Scientist: The target is a cystatin domain-containing protein from Brassicaceae: MKEEIGYLCGGWGPVRDIKDPHVEFIAKFAISEHNKQNNSGLRFQKKVVSGDMQPVSGMNYRLVFDVSDGDDGGSKTYEAQVYQACLDCRALAYFKPVN

The starting antibody Fv, numbered sequentially along each chain, is: VH: EVQLQESGPSLVKPSQTLSLTCSVTGDSVEDYEWSWIRKFPGNKLEYMGYIDHRGSTYYHPSLKSRISITRDTSKNQYYLQLNSVTTEDTATYYCASDSQGVWGAGTTVTVSS VL: DIVLTQSPATLSVTPGDSVSLSCRASQSVGTNLHWYQQKSHESPRLLIKYAFILQSGIPSRFSGSGSGTDFTLSINSVETEDFGMYFCQQRLGSPDTFGGGTKLEIK

Co-folded model of the target and the binder:
């Protein structure tokens, strides 16, 4: 019963193919944009862990992925939301750590 | 490189069960979503359903009462079963990986007495 | 169901012409709209994924645009190999649906 309502409520649904190159591209955009805005050097680590998408006039992506910060070998998990409406029309809404 | 090939009968009688096999090479049926799509005379495409990486299925609501999609991971195959067929089920049937945009060559199935 | 309406149903052109094919969704699909080409006796071939992402091996004369409910496939300078059927597909809603197709034919 609750599962039948979850997708329709809120308008967010899971990314069906998390291995899609486009999904990885969106995560890398989020990292690149975050780095520019914060003068940082985070690097994408291997794969996107999970994600959701929401249709609006374009598409909102909410992705969870791992990044590295420098050479210490440590990785951290972040969540980012990216809006995309055209090939070169993307905006980072937020980029935050996942605890 | 992923490749898909359909196999099965080309002629099925009304009220019988249509059974098709999709043989997958180049990727595992345990990855991605694997679908069945059919094309009716007149070029209308209908998405029939899929089986996901966990083995969970989704079916078109109009077919839900008579469709089954299954897989055999040891053979790297997945299957379509459509019960109680009528002449309206005459179509070319494709197996496909939707996310990779790769389709089999298709197999034409005629439902006729 | 999300209905995809393609227009025109048939488009007759001369090689070298540039054309635009329309796909309209009955509700927003965001950018989850994909374009296929199907020539006679062949399986569909993915051209554009996620409204505007050109697939590997597809000539750059193909491009896609749009989001939400209105989408366009453009072919700049049509070549003889481009004649055939074009379908849009949405993979957001349940069930996944296809448009009725546009036939691109030689004038």
């Amino acid at each position: 019963m609750k599962e039948e309502i979850g997708y329709l409520c809120g308008g967010w649904g899971p990314v069906r193919d998390i291995k899609d190159p486009h999904v990885e591209f969106i995560a890398k955009f989020a990292i690149s944009e975050h780095n520019k805005q914060n003068n940082s050097g985070l690097r994408f680590q291997k794969k996107v862990v999970s994600g959701d998408m929401q249709p609006v006039s374009g598409m909102n992506y909410r992705l969870v992925f791992d990044v590295s910060d420098g050479d210490d070998g440590g990785s951290k998990t972040y969540e980012a939301q990216v809006y995309q409406a055209c090939l070169d029309c993307r905006a980072l809404a937020y980029f935050k750590p996942v605890n | 490189e992923v490749q898909l090939q359909e196999s099965g009968p080309s002629l099925v009688k009304p009220s019988q069960t249509l059974s098709l096999t999709c043989s997958v090479t180049g990727d595992s049926v345990e990855d991605y979503e694997w679908s069945w799509i059919r094309k009716f005379p007149g070029n209308k495409l209908e998405y029939m359903g899929y089986i996901d990486h966990r083995g969970s299925t989704y079916y078109h609501p109009s077919l839900k009462s008579r469709i089954s999609i299954t897989r055999d991971t040891s053979k790297n195959q997945y299957y379509l079963q459509l019960n109680s067929v009528t002449t309206e089920d005459t179509a070319t049937y494709y197996c496909a990986s939707d996310s990779q945009g790769v389709w089999g060559a298709g197999t034409t199935v005629t439902v006729s007495s | 169901d999300i209905v995809l309406t393609q227009s025109p149903a048939t488009l007759s052109v001369t090689p070298g012409d540039s054309v635009s094919l329309s796909c309209r969704a009955s509700q927003s699909v965001g950018t989850n709209l994909h374009w296929y080409q199907q020539k006679s006796h062949e399986s569909p071939r993915l051209l554009i994924k996620y409204a505007f992402i050109l697939q590997s091996g597809i000539p750059s004369r193909f491009s896609g645009s749009g989001s939400g409910t209105d989408f366009t496939l453009s072919i700049n300078s049509v070549e003889t190999e481009d004649f055939g059927m074009y379908f849009c597909q949405q993979r957001l809603g349940s069930p996944d649906t296809f448009g009725g197709g546009t036939k691109l034919e030689i004038k």

Colleague: All structures and outcomes here come from computation and may not reflect real binding.

Scientist: Does the binder bind the target better with L:Y50P, in light-chain CDR-L2?

Colleague: Yes, it is predicted to bind better. L:Tyr50 hydrogen-bonds to target Asp20 and packs against it and His22. Proline keeps only the His22 contact, but the heavy chain gains: H:Asp31 rests against target Lys19, H:Glu33 makes a backbone hydrogen bond to Asp17, and H:Ser99 reaches Asp20. The smaller residue may let this target loop settle closer. The variant becomes the parent sequence.

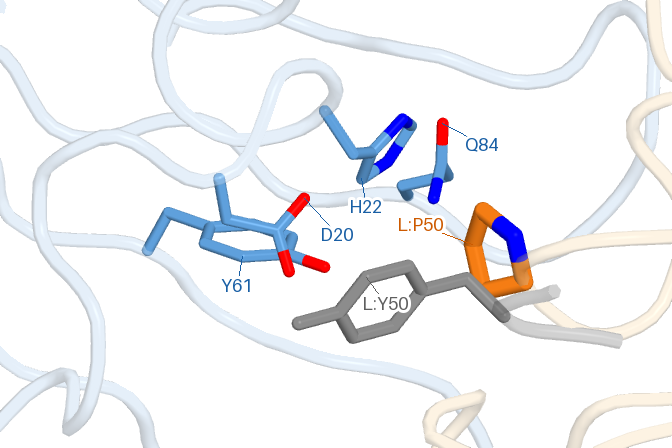
L:Y50P near target Asp20 and His22, with the old side chain gray, the new one orange and target residues blue. Here and below, any dashes link polar atoms that lie close in one sampled model; only those that persist from model to model count as bonds in the text.

Scientist: How would H:Y32K + L:R91K fare against that parent?

Colleague: Likely far worse, so the parent stays. In CDR-H1, H:Tyr32 lies against target Asp17 and Lys19, while lysine finds no lasting contact. In CDR-L3, L:Lys91 loses the arginine's salt bridge to target Asp20 yet remains near the like-charged Arg16. Either loss could matter.

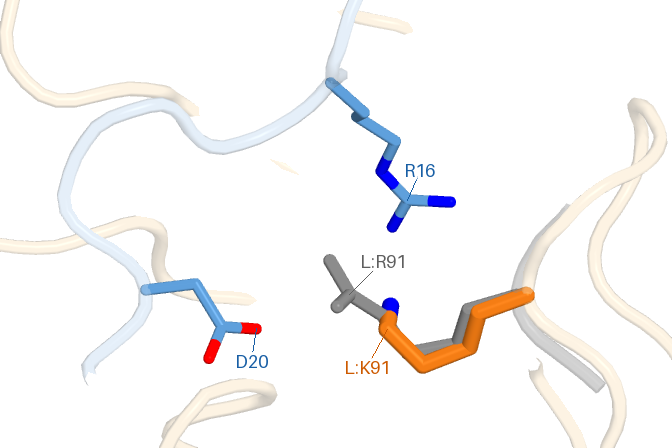
L:R91K with target Arg16 and Asp20.

Scientist: Does L:G30N undermine what the parent does well?

Colleague: Yes, severely: the prediction no longer places the binder with confidence. L:Gly30 in CDR-L1 skims the target from Pro55 to Met59. Asparagine may not fit there, or the loop may need glycine's backbone freedom.

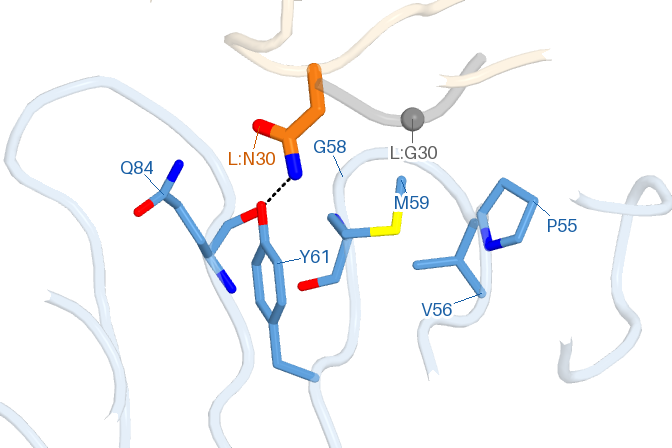
L:G30N beside target Pro55, Val56, Gly58 and Met59.

Scientist: Does the L:I53F + L:S94T variant bind less well than the parent?

Colleague: No, it is predicted to bind better, and both mutations carry forward. L:Ile53 in CDR-L2 only grazes the target, whereas phenylalanine packs against His22, Phe25, Gln84 and Leu87. Position L:94 in CDR-L3 trades a faint contact with target Glu4 for one with Arg16. The ring filling a partly hydrophobic patch is the likelier cause, though it is not isolated.

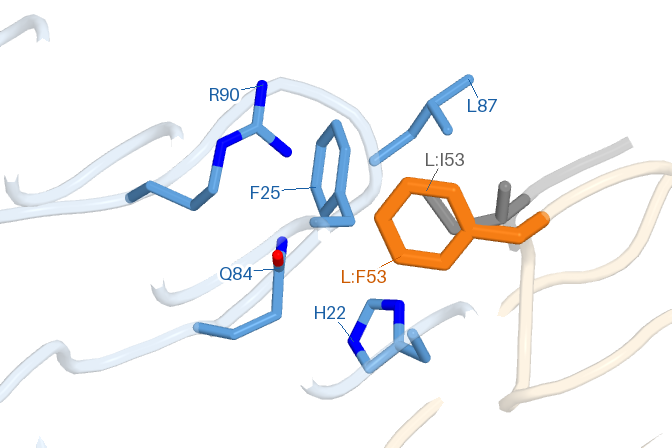
L:I53F among target His22, Phe25, Gln84 and Leu87.

Scientist: Does H:Y50E + L:V29F + L:F52L raise, lower or preserve binding?

Colleague: It sharply lowers predicted binding, leaving no reliable placement. In the parent, H:Tyr50 in CDR-H2 leans on target Arg16, L:Val29 in CDR-L1 brushes Pro55 and Met59, and L:Phe52 in CDR-L2 covers Gln84 through Leu87. Two packing rings are removed and bulk is added at L:29, so the blame cannot be divided.

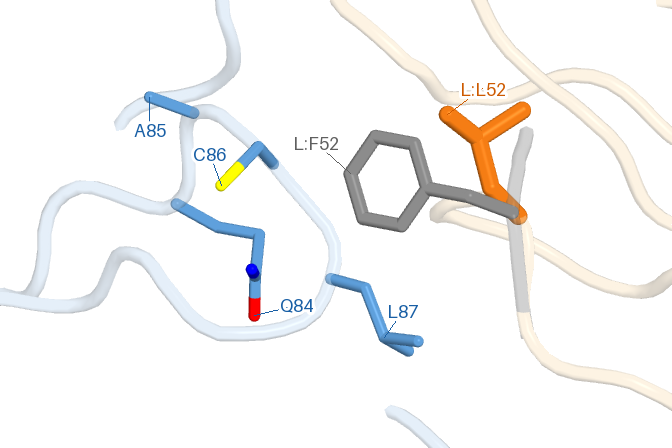
L:F52L overlaid on the parent pose, with target Gln84 through Leu87.

Scientist: Is binding better with L:T31S + L:L92R?

Colleague: No, it is expected to be much worse, with the pose uncertain. L:Thr31 in CDR-L1 sits against target Gly58 and Met59, and L:Leu92 in CDR-L3 against Pro55. Removing a methyl group and introducing a charge may both suit this largely nonpolar surface poorly.

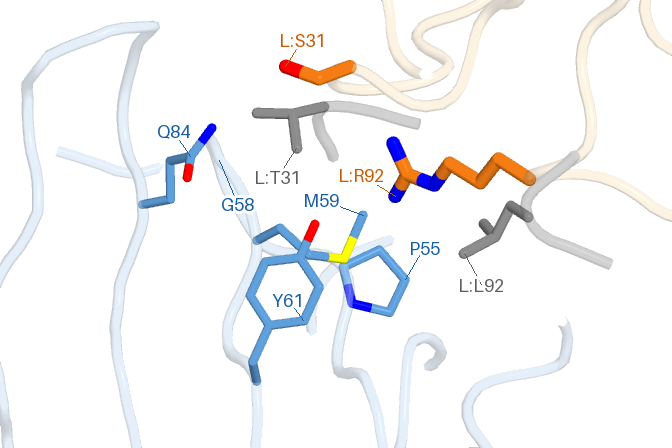
L:L92R and L:T31S near target Pro55, Gly58 and Met59.

Scientist: How would the binder fare carrying H:D31E + L:F52L + L:T94A?

Colleague: Likely far worse than the parent. H:Glu31 in CDR-H1 keeps the salt bridge to target Lys19 but not the packing, and L:Ala94 makes only marginal contacts. L:Leu52 holds just Cys86 of the stretch phenylalanine covers, and several heavy-chain contacts with target Asp17 vanish. These losses seem to outweigh new contacts at Arg16 and Met53.

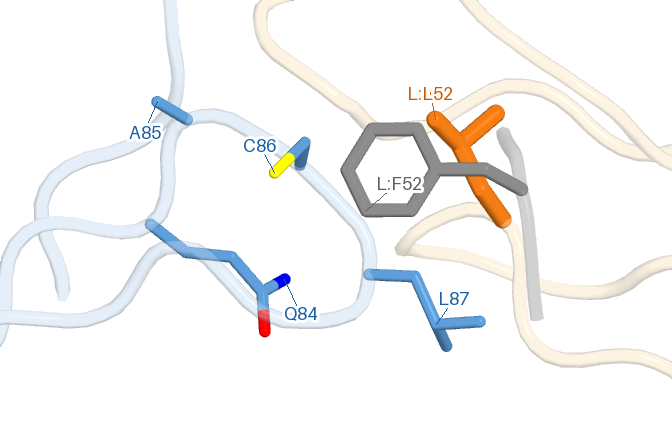
L:F52L against target Gln84 through Leu87.

Scientist: Does H:S99R + L:F53Q + L:R91G undermine the parent's strengths?

Colleague: Yes, heavily, and no dependable complex is predicted. H:Ser99 in CDR-H3 nestles against target Asp17 and Asp20, hydrogen-bonding to the former; arginine has a complementary charge but may be too large. The variant also gives up the L:Phe53 ring and the L:Arg91 salt bridge to Asp20.

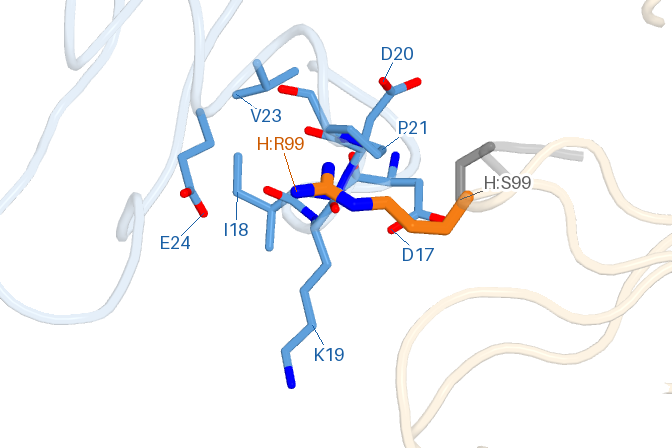
H:S99R overlaid on the parent pose, near target Asp17 and Asp20.

Scientist: Does H:Y50K + L:F52L + L:F53Y bind less well?

Colleague: Yes, far less well in the prediction, which cannot settle on a pose. Lysine would put a positive charge where H:Tyr50 meets target Arg16, leucine shrinks the side chain covering Gln84 through Leu87, and tyrosine brings a hydroxyl to the Phe25 patch. Any of these could contribute.

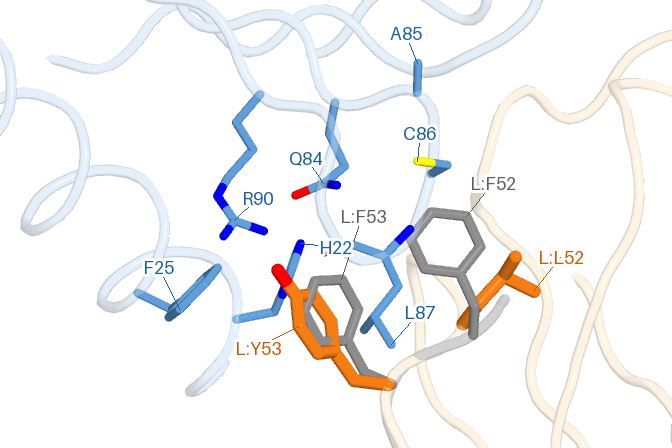
L:F53Y and L:F52L overlaid on the parent pose, near target His22, Phe25 and Leu87.

Scientist: Does H:E33L + H:W34R, both in CDR-H1, raise, lower or preserve binding?

Colleague: It raises predicted binding, giving a new parent. H:Leu33 gives up glutamate's salt bridge to target Arg16 but keeps the packing on Arg16 and Asp17 and the backbone hydrogen bond. Neither residue at H:34 holds a steady target contact. H:Ser99 gains a hydrogen bond to Asp20, while H:Asp31 loses its grip on Lys19. The contacts don't readily explain the gain.

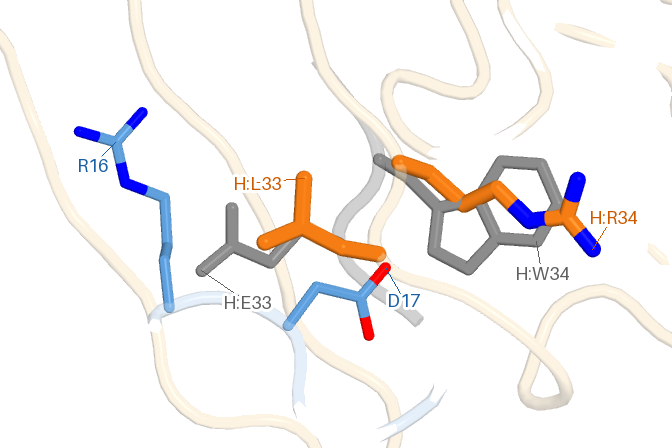
H:E33L and H:W34R with target Arg16 and Asp17.

Scientist: Does L:F52V + L:F53Y + L:D96H improve binding?

Colleague: No, the prediction is far worse and the placement unreliable. Both CDR-L2 phenylalanines that pack around target Leu87 change, and histidine replaces L:Asp96 in CDR-L3, which forms a salt bridge with Arg16. Two separate anchors are probably disturbed at once.

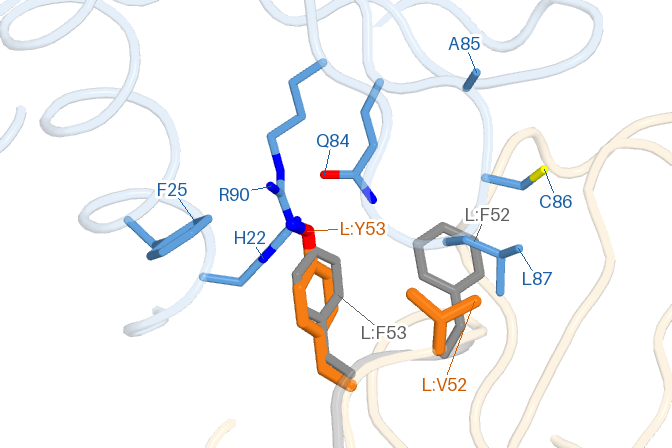
L:F53Y and L:F52V near target His22, Phe25 and Gln84 through Leu87.

Scientist: How would H:Q100H compare with the parent?

Colleague: Likely on par, so it is not kept. H:Gln100 in CDR-H3 has no persistent contact, and histidine adds packing on target Pro21. Hydrogen bonds from H:Leu33 to Asp17 and H:Ser99 to Asp20 disappear, perhaps cancelling the benefit.

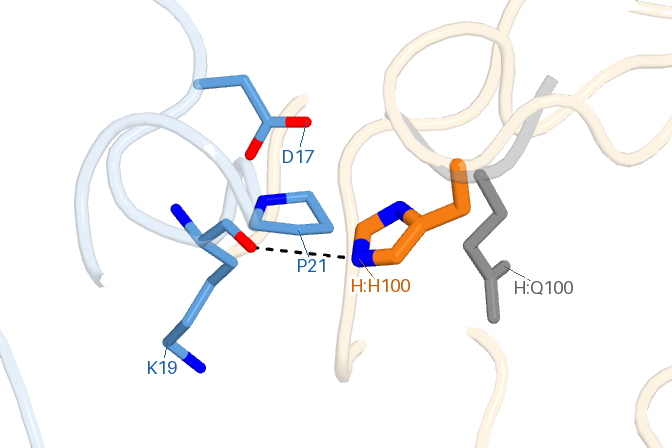
H:Q100H near target Asp17, Lys19 and Pro21.

Scientist: Does L:S28G undermine anything?

Colleague: No, it is predicted to keep pace, and the parent stands. L:Ser28 in CDR-L1 hydrogen-bonds to the backbone of target Val56, and glycine loses that bond, apparently at little cost.

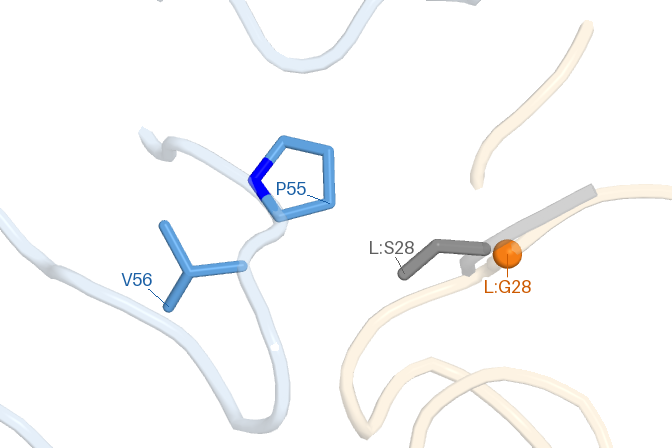
L:S28G beside target Pro55 and Val56.

Scientist: Does H:L33E + L:N32M + L:F53I bind less well?

Colleague: Yes, less well, as modelled. H:Glu33 regains the salt bridge to target Arg16 but loses the Asp17 contacts. L:Met32 in CDR-L1 packs on target Met53 and Met59, just as asparagine does. L:Ile53 has only glancing contacts and misses Phe25, a plausible source of the decline.

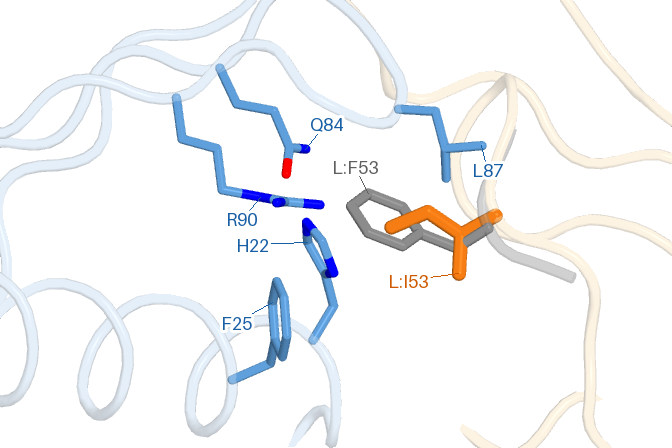
L:F53I among target His22, Phe25, Gln84 and Leu87.

Scientist: Does L:F53T + L:Q55D raise, lower or preserve binding?

Colleague: It greatly lowers predicted binding. Small, polar L:Thr53 scarcely reaches target Leu87 and leaves the rest of the patch. Position L:55, also in CDR-L2, has no stable contact either way. Framework L:Lys49 loses its salt bridge to target Asp20, and new heavy-chain bonds to Arg16 do not appear to compensate.

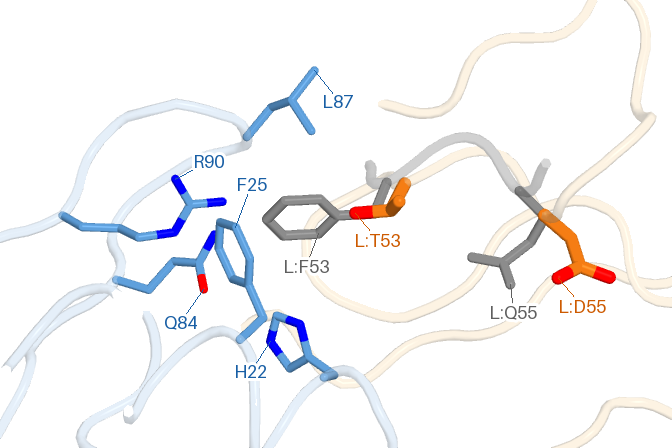
L:F53T and L:Q55D with target His22, Phe25 and Leu87.

Scientist: Is binding better with L:F52W + L:D96Y?

Colleague: No, it is predicted to be much worse, without a trustworthy pose. Tryptophan may be too bulky where L:Phe52 meets target Gln84 through Leu87, and tyrosine cannot reproduce the L:Asp96 salt bridge to Arg16.

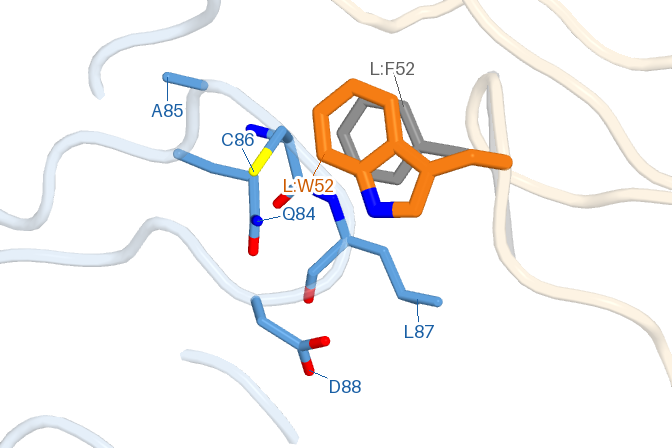
L:F52W overlaid on the parent pose, with target Gln84 through Asp88.

Scientist: How would H:L33E + L:F53I fare?

Colleague: Likely worse than the parent. Glutamate again trades target Asp17 contacts for the Arg16 salt bridge, and isoleucine again leaves Phe25 uncovered. The earlier decline therefore does not require L:N32M, though these two reversions remain unseparated.

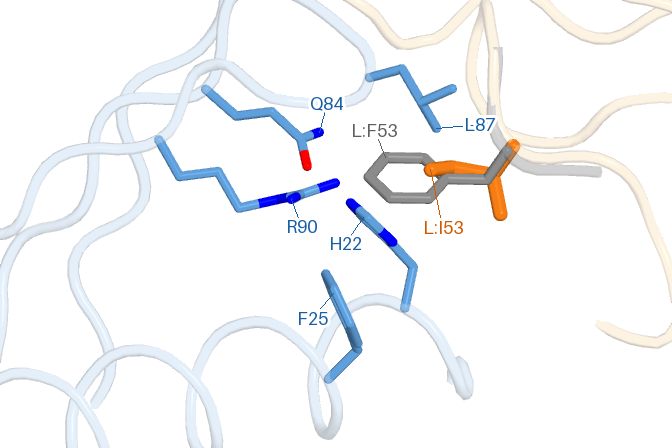
L:F53I near target His22, Phe25, Leu87 and Arg90.

Scientist: Does H:D31E + H:Y50H + L:P50D undermine the parent?

Colleague: No, it is predicted to build on it, and all three are kept. H:Asp31 hardly reaches target Lys19, while the longer glutamate forms a salt bridge and a backbone hydrogen bond. H:His50 mostly withdraws from target Arg16, which gains a hydrogen bond from framework H:Tyr47 and a salt bridge from H:Asp98. L:Asp50 keeps the His22 packing but sits near the like-charged Asp20, and L:Phe52 lets go of Gln84. The new salt bridges may outweigh those costs, but no single mutation earns the credit.

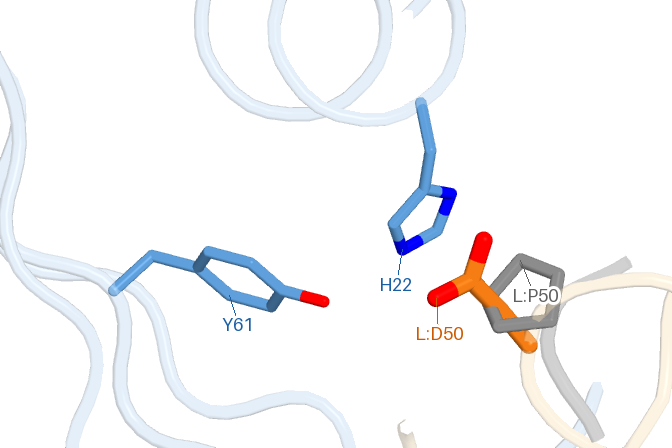
L:P50D with target His22 and Tyr61.

Scientist: Which design is best overall?

Colleague: That one. It is predicted to bind far better than the start, with a confidently modelled interface: VH: EVQLQESGPSLVKPSQTLSLTCSVTGDSVEEYLRSWIRKFPGNKLEYMGHIDHRGSTYYHPSLKSRISITRDTSKNQYYLQLNSVTTEDTATYYCASDSQGVWGAGTTVTVSS VL: DIVLTQSPATLSVTPGDSVSLSCRASQSVGTNLHWYQQKSHESPRLLIKDAFFLQSGIPSRFSGSGSGTDFTLSINSVETEDFGMYFCQQRLGTPDTFGGGTKLEIK

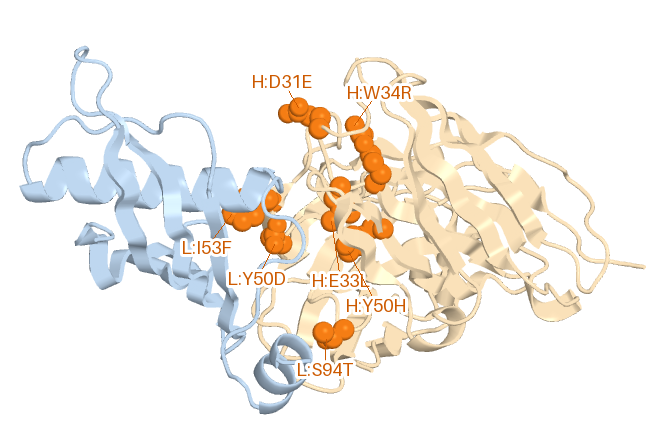
The final complex, with the target pale blue, the binder pale orange and side chains that differ from the start as orange spheres.

Scientist: What does this target want from a binder?

Colleague: At its charged loop from Arg16 to Asp20, the predictions favor complementary partners: H:Asp98 and L:Asp96 for Arg16, H:Glu31 for Lys19, and L:Lys49 for Asp20. Small, polar H:Ser99 supplies hydrogen bonds, with H:Tyr32, H:Leu33 and L:Arg91 packing alongside. They also favor phenylalanine at L:52, against target Ala85 through Leu87, and at L:53, against His22, Phe25, Gln84 and Leu87. Facing target Pro55 through Met59, they favor keeping L:Gly30 and L:Thr31.

They argue against asparagine at L:30 and, on the evidence of combined mutations only, against replacing either phenylalanine, removing the L:96 acid, or putting arginine at H:99 or L:92. Positions L:28 and H:100 appear more forgiving.